Client: How does a binder grip a site where exposed valines and isoleucines lie among glutamates, an arginine and a histidine? It has to cover greasy surface without stranding polar groups. The target is a sulfur transfer protein involved in thiamine biosynthesis, from Cyanophyceae.

Target sequence: MTPATAFWLNGTAHACRPGLSVAVLLGELGWQEKPVVIEYNGEVLHRPWWVSTPIQAGDKIEVVTIVGGG

Starting minibinder, 91 residues: SITPRQILDLIDDDLSAMREILKDPKTAEKDAETLKRIRNLLKGIFKELVKEAGKLKDVREKSADFKKRMKEIEKDIDKVAALIRAALAAQ

Predicted starting complex, target first:
């Protein structure tokens, strides 16, 4: 049963909250300045749509980026 | 609304990001799970390209340049797929 207030990020459950968007999530992870590719609910989510995509309960988000000091 | 050419530009951007991720020597998390995520994303990009190809049958813009661009993107997808296969085989 998917929690009513959680979404999935790379297979791990995270709490939803008002105002959370894909762009906000990436900013909190420190990934907004990196090469990033995102799948949102089974479809590729292109960069211009990150700021306008709210994260809702049950959403499945896969994010891939580099892991490095820059 | 976004045009078919703009979609191809966005696909190119995502493929470029994938190549950077796959080539970065500091990406210590290139384990099988991460590589499978990239492969799934690449499948999504291919699905998007196929959808745009289908739209060519329904719209007036059938330029040789647009078709050439789509073939080039398909070749880039194949190159990224090869990088993923090589990386998985090295696991």
């Amino acid at each position: 049963m998917t929690p009513a207030t959680a979404f999935w990020l790379n297979g791990t459950a995270h709490a939803c909250r008002p105002g959370l968007s894909v762009a906000v999530l990436l900013g909190e992870l420190g990934w907004q300045e990196k090469p990033v590719v995102i799948e949102y609910n089974g479809e590729v989510l292109h960069r211009p749509w990150w700021v306008s995509t709210p994260i809702q309960a049950g959403d499945k988000i896969e994010v891939v980026t580099i892991v490095g000091g820059g | 609304s976004i045009t078919p050419r703009q979609i191809l530009d966005l696909i190119d951007d995502d493929l470029s990001a994938m190549r950077e991720i796959l080539k970065d020597p500091k990406t210590a998390e290139k384990d099988a799970e991460t590589l499978k995520r990239i492969r799934n994303l690449l499948k999504g990009i291919f699905k998007e390209l196929v959808k745009e190809a289908g739209k060519l049958k329904d719209v007036r813009e059938k330029s040789a340049d647009f078709k050439k661009r789509m073939k080039e993107i398909e070749k880039d997808i194949d190159k990224v797929a090869a990088l993923i296969r090589a990386a998985l085989a090295a696991q």

Consultant: Every structure and outcome here is a computational prediction, and none comes from an assay. Each step mutates the binder from the current lead, meaning the best design so far.

Client: Binder D14, in helix 1, touches target V37 and hydrogen-bonds to target H46. What does D14W do?

Consultant: Predicted affinity is much lower, and no reliable binding arrangement emerges. Tryptophan probably cannot replace the small polar partner of target H46.

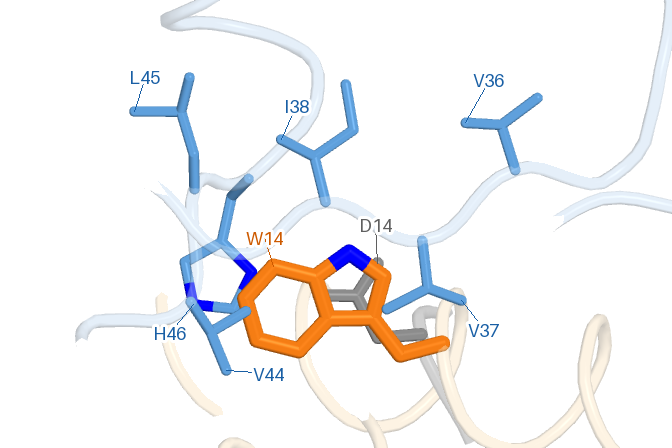
D14W overlaid on the earlier pose near target V37, V44 and H46, with the old side chain gray, the new one orange and target residues blue. In every panel, a dashed line is a polar contact in that particular model; a bond that most other predictions lack is treated as absent in the text.

Client: What about E72K, in helix 4, where the glutamate has no lasting target contact?

Consultant: Predicted affinity is essentially unchanged. Lysine makes no lasting contact either, presumably being too far away. The starting design remains the current lead.

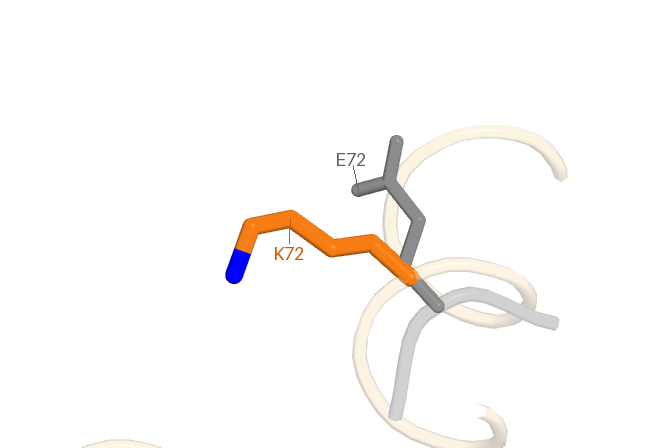
E72K, with no target residue close enough to show.

Client: Binder I21, in helix 1, rests against target P35, V64, T65 and I66, while binder N40, in helix 2, grazes target E39. How does I21L+N40H fare?

Consultant: It has lower predicted affinity. Leucine keeps the same partners and histidine gains a hydrogen bond to target E39, so the contacts don't explain the loss.

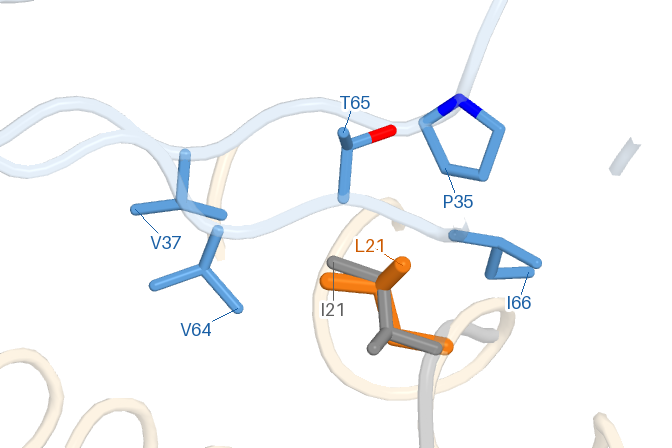
I21L beside target P35, V64, T65 and I66.

Client: And I21L+L41V? Binder L41, in helix 2, covers target V37, I38, E39 and V64.

Consultant: Predicted affinity is far lower. Of those partners, valine keeps only target V37. Binder L21 loses target P35, and binder R37 loses its hydrogen bond to the target N10 backbone. Thinner packing is a plausible cause, though neither mutation is isolated.

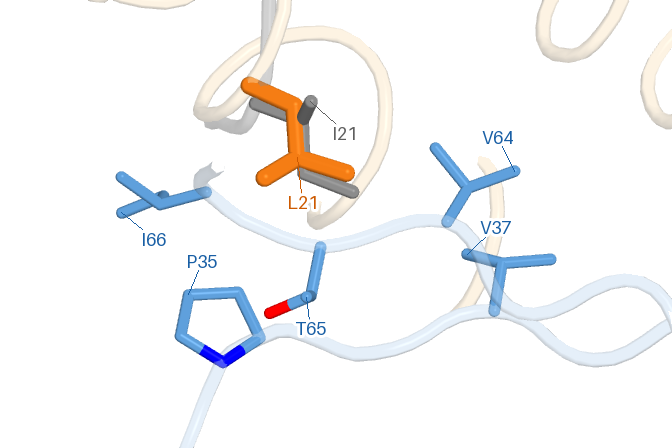
I21L among target P35, V37, V64 and I66.

Client: Binder I11, in helix 1, only brushes target H46. What happens with I11H?

Consultant: The step lowers predicted affinity. Histidine settles against target H46 and binder D14 reaches target V44, but binder I2 and R37 let go of target W49 and N10, respectively. Those losses may outweigh the gains.

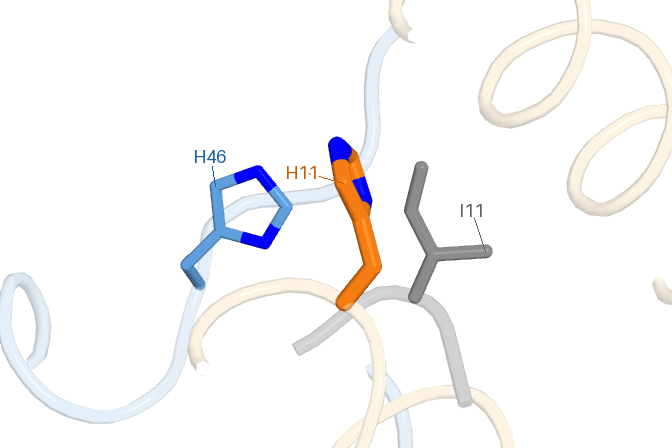
I11H next to target H46.

Client: What does D14M make of the aspartate's place by target V37 and H46?

Consultant: Predicted affinity is much lower, with no dependable pose. Flexible methionine fares like tryptophan, which suggests that this position needs hydrogen bonding more than hydrophobic bulk.

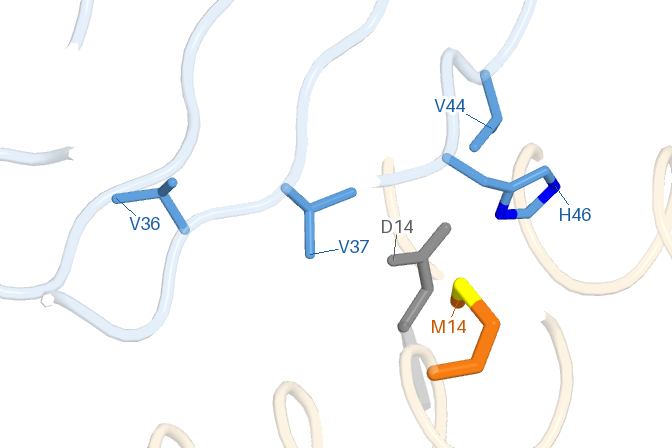
D14M near target V36, V37, V44 and H46.

Client: Binder L10, in helix 1, lies against target H46 and P48. How about L10K?

Consultant: That gives far lower predicted affinity, and the binder cannot be placed with confidence. Covering those rings with a charged side chain is probably costly.

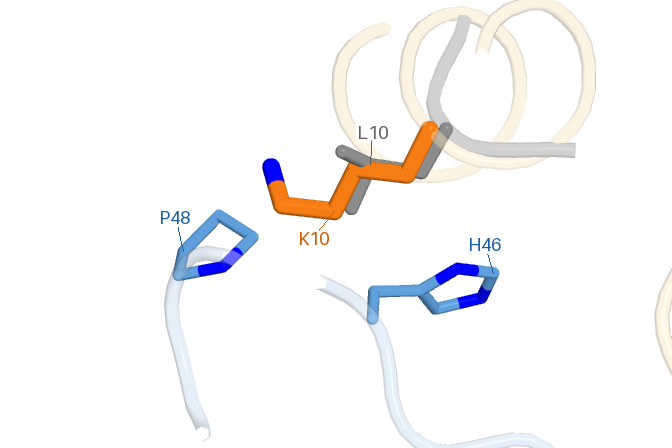
L10K beside target H46 and P48.

Client: What does I21V do, given the isoleucine's contacts with target P35, V64, T65 and I66?

Consultant: Predicted affinity is lower. Valine loses target P35, while binder D24 trades contact with target I66 for a hydrogen bond to the target V67 backbone. With one carbon fewer, valine seems to underfill the patch.

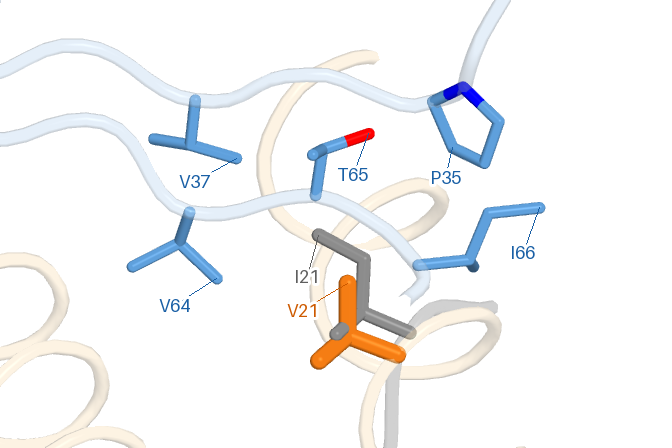
I21V with target P35, V64, T65 and I66.

Client: And I21Q, against that same patch?

Consultant: Here predicted affinity is far lower, and no convincing pose appears. A polar amide probably suits this largely nonpolar surface poorly.

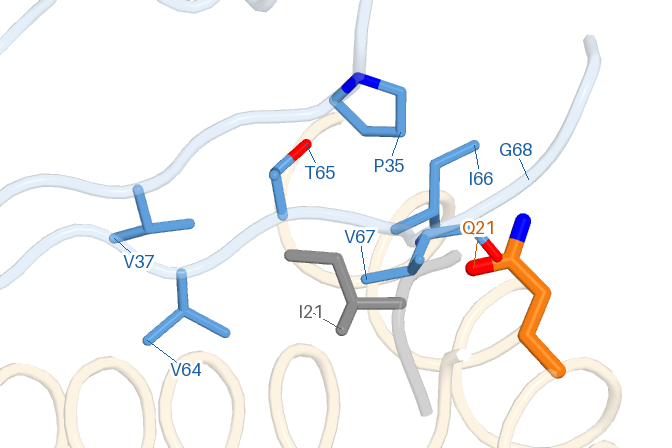
I21Q overlaid on the earlier pose near target P35, V64, T65 and I66.

Client: Binder D24, in a loop, touches target I66. What comes of D14N+D24N, which also changes the partner of target V37 and H46?

Consultant: Predicted affinity stays about level, so the current lead stands. Binder N14 keeps the hydrogen bond to target H46 but loses target V37, and binder N24 still touches target I66. The mutations could each be neutral, or they could cancel.

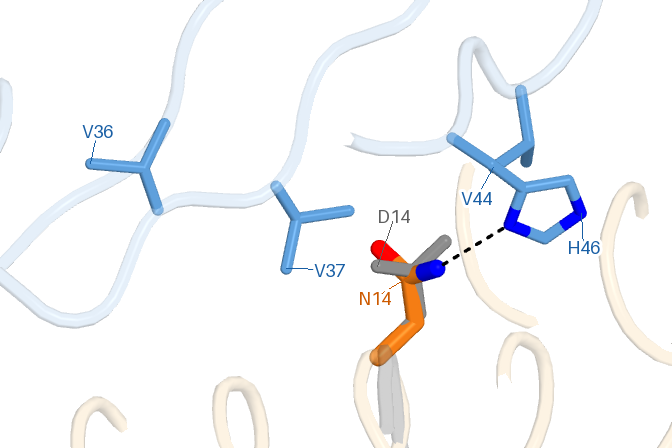
D14N near target V37, V44 and H46.

Client: What about D24N alone, beside target I66?

Consultant: Predicted affinity is higher, and this becomes the current lead. The contact with target I66 persists, so the benefit may come from removing a charge beside nonpolar surface. By comparison, D14N appears to cancel that benefit in the paired step.

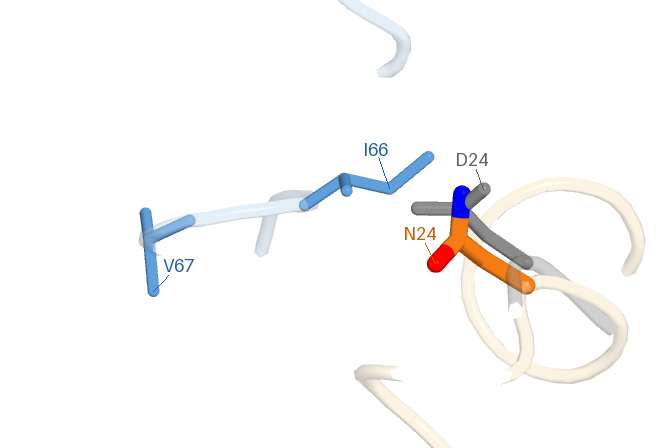
D24N beside target I66 and V67.

Client: Binder L10 now touches target H46, P48 and W49, while binder A32, in helix 2, has no stable target contact. How does L10Y+A32L do?

Consultant: It raises predicted affinity, and both mutations join D24N in the current lead. Tyrosine keeps the same partners, and binder L32 stays off the target. Binder D14 and L41 gain target V44, although L41 loses target V37 and V64. Binder R37 gives up packing against target N10 and forms a salt bridge with target E39. This repacking may help, but neither mutation can take the credit alone.

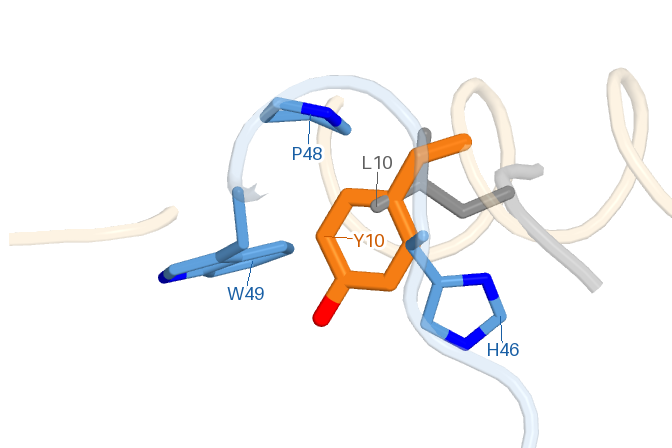
L10Y against target H46, P48 and W49.

Client: Binder M18, in helix 1, contacts target V37. What follows from M18I?

Consultant: Predicted affinity is lower than the current lead's. Isoleucine still meets target V37, binder L41 regains target V37 and V64, and binder D14 loses target V44. The contacts offer no clear explanation, though a branched side chain may fit less easily.

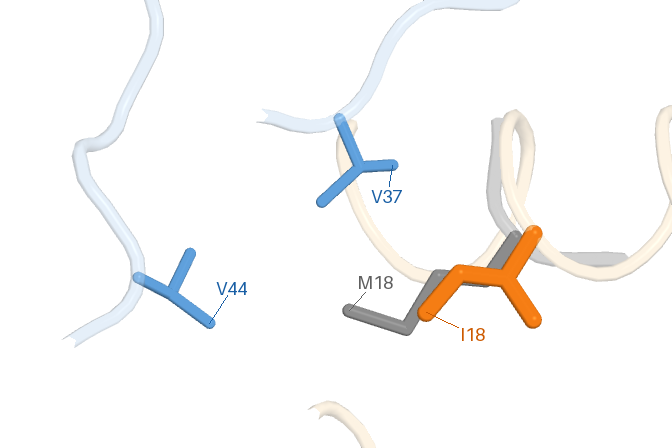
M18I near target V37 and V44.

Client: What of Y10L+E33K? Binder Y10 lies on target H46, P48 and W49, and binder E33, in helix 2, has no regular target partner.

Consultant: Predicted affinity is higher, making D24N+A32L+E33K the current lead. Leucine keeps tyrosine's partners, and binder K33 makes no lasting contact. Salt bridges appear from binder D13 to target R47 and from binder K30 to target E62, and binder D31 meets target V64. Binder D14, N24 and R37 lose packing against target V44, I66 and E62, respectively. The charge reversal may suit the target's acidic strands, but it is not tested alone.

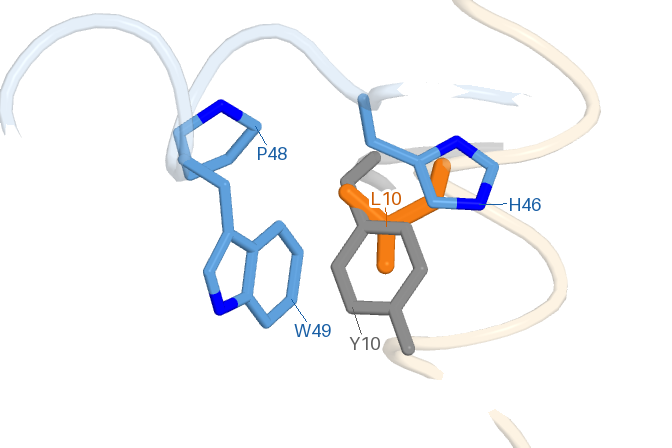
Y10L against target H46, P48 and W49.

Client: Binder D31 and T34, in helix 2, both touch target V64. What does D31L+T34S give?

Consultant: Much lower predicted affinity. The binder adopts a different pose, with its L31 on target V37 and V44, and its S34 touching target V44 and hydrogen-bonding to target H46. These contacts apparently cannot make up for the previous arrangement.

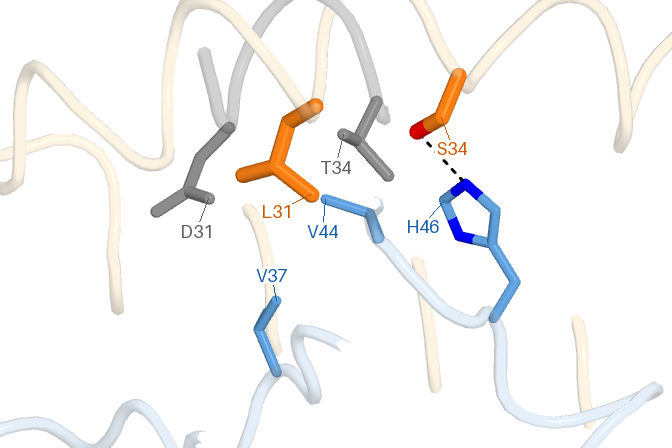
D31L+T34S near target V37, V44 and H46, with the old binder overlaid on the new pose.

Client: Binder E20, in helix 1, touches target P35. Binder K30, in helix 2, hydrogen-bonds to the target N10 backbone and pairs with target E62. How about E20Q+K30I?

Consultant: Predicted affinity falls sharply. Glutamine keeps target P35, but isoleucine loses the lysine's contacts and the pose shifts. Binder R37 takes over target E62, while binder D13 leaves target R47, and binder D31 and T34 leave target V64. Losing the lysine anchor is a likely cause, though the paired step cannot prove it.

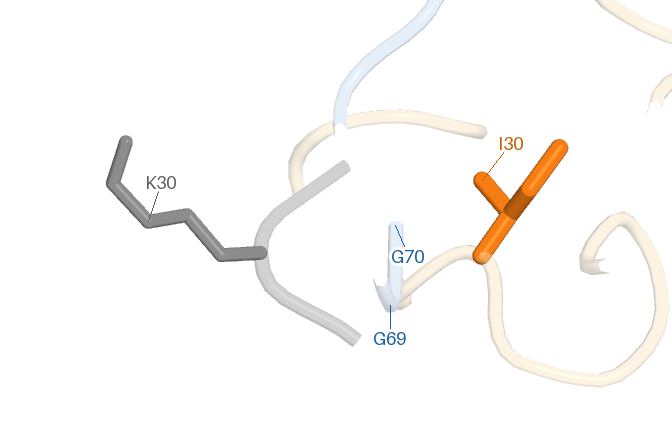
K30I near target G69 and G70, with the old binder overlaid on the new pose.

Client: Binder L35, in helix 2, also sits against target V64. What does L35W do?

Consultant: It leaves predicted affinity far lower. Tryptophan finds no stable contact, and the pose moves. Binder D13 and K30 lose their salt bridges and binder D31 loses target V64, while binder R37 pairs with target E62. The large ring probably cannot fit where leucine does.

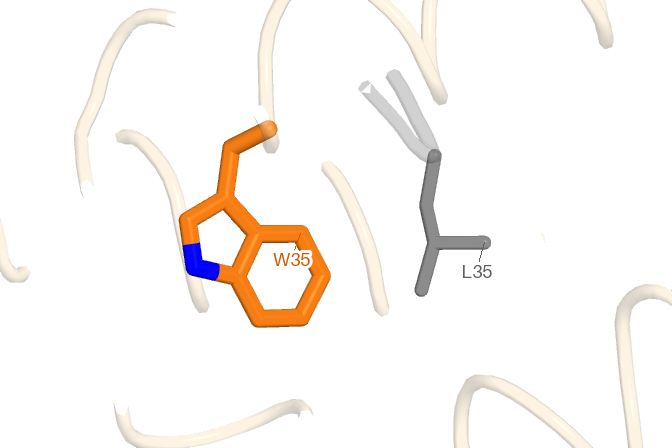
L35W, with the old binder overlaid on the new pose and no target residue close enough to show.

Client: And E20W+I45S? Binder E20 meets target P35, and binder I45, in helix 2, skims target H46.

Consultant: There is little change in predicted affinity, so neither is kept. Tryptophan stays on target P35, serine has no lasting contact, and binder I38 loses target I38. Both positions may be tolerant, unless their effects offset each other.

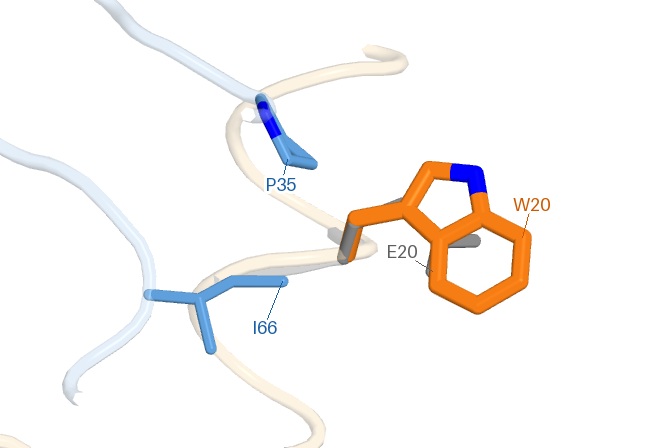
E20W beside target P35 and I66.

Client: Binder D31 touches target V64, and binder R37, also in helix 2, lies against target E39 in a salt bridge. What happens with D31S+R37Y?

Consultant: Predicted affinity is much lower, and no trustworthy pose remains. Losing the charge pair could explain it, but so could the change at binder position 31.

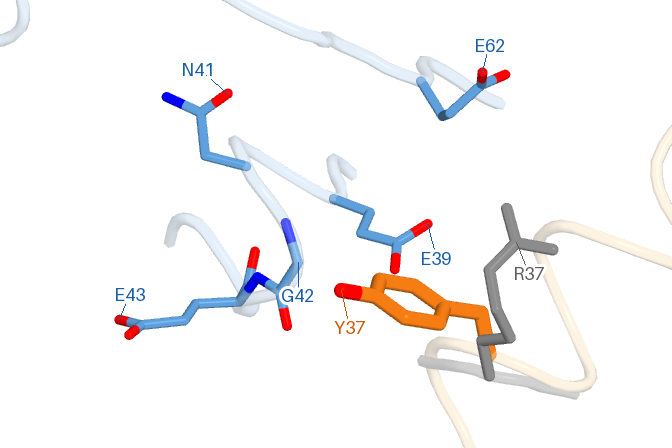
R37Y overlaid on the earlier pose near target E39, E43 and E62.

Client: Which design comes out best overall?

Consultant: The one carrying D24N+A32L+E33K. Its predicted affinity is far higher than the starting design's, and its interface is modelled with confidence.

Its sequence: SITPRQILDLIDDDLSAMREILKNPKTAEKDLKTLKRIRNLLKGIFKELVKEAGKLKDVREKSADFKKRMKEIEKDIDKVAALIRAALAAQ

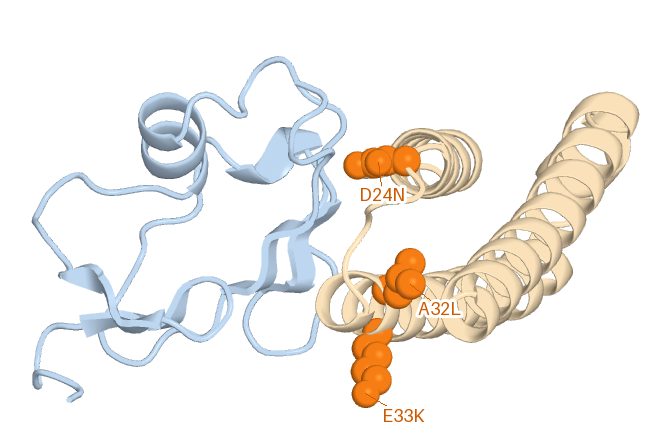
The whole final complex, with the target pale blue, the binder pale orange and the side chains of D24N+A32L+E33K as orange spheres.

Client: So what does this target want from a binder?

Consultant: The predictions favor closely fitted nonpolar side chains. On the binder, that means isoleucine at 21 for target P35, V64, T65 and I66, methionine at 18 for target V37, and leucine at 35 for target V64. Leucine or tyrosine at binder position 10 covers target H46, P48 and W49, and a paired step supports keeping binder L41.

Around that core, they favor binder D14 hydrogen-bonding to target H46, and a neutral binder N24, which in the best design bonds to the target V67 backbone. Binder D13, K30 and R37 complement the charges of target R47, E62 and E39, respectively, although none of those pairs is tested alone.

They argue against hydrophobic bulk at binder position 14, lysine at 10, histidine at 11, isoleucine at 18, a shorter or polar residue at 21, and tryptophan at 35. They also caution against mutations that move the binder off this pose, even when new contacts appear.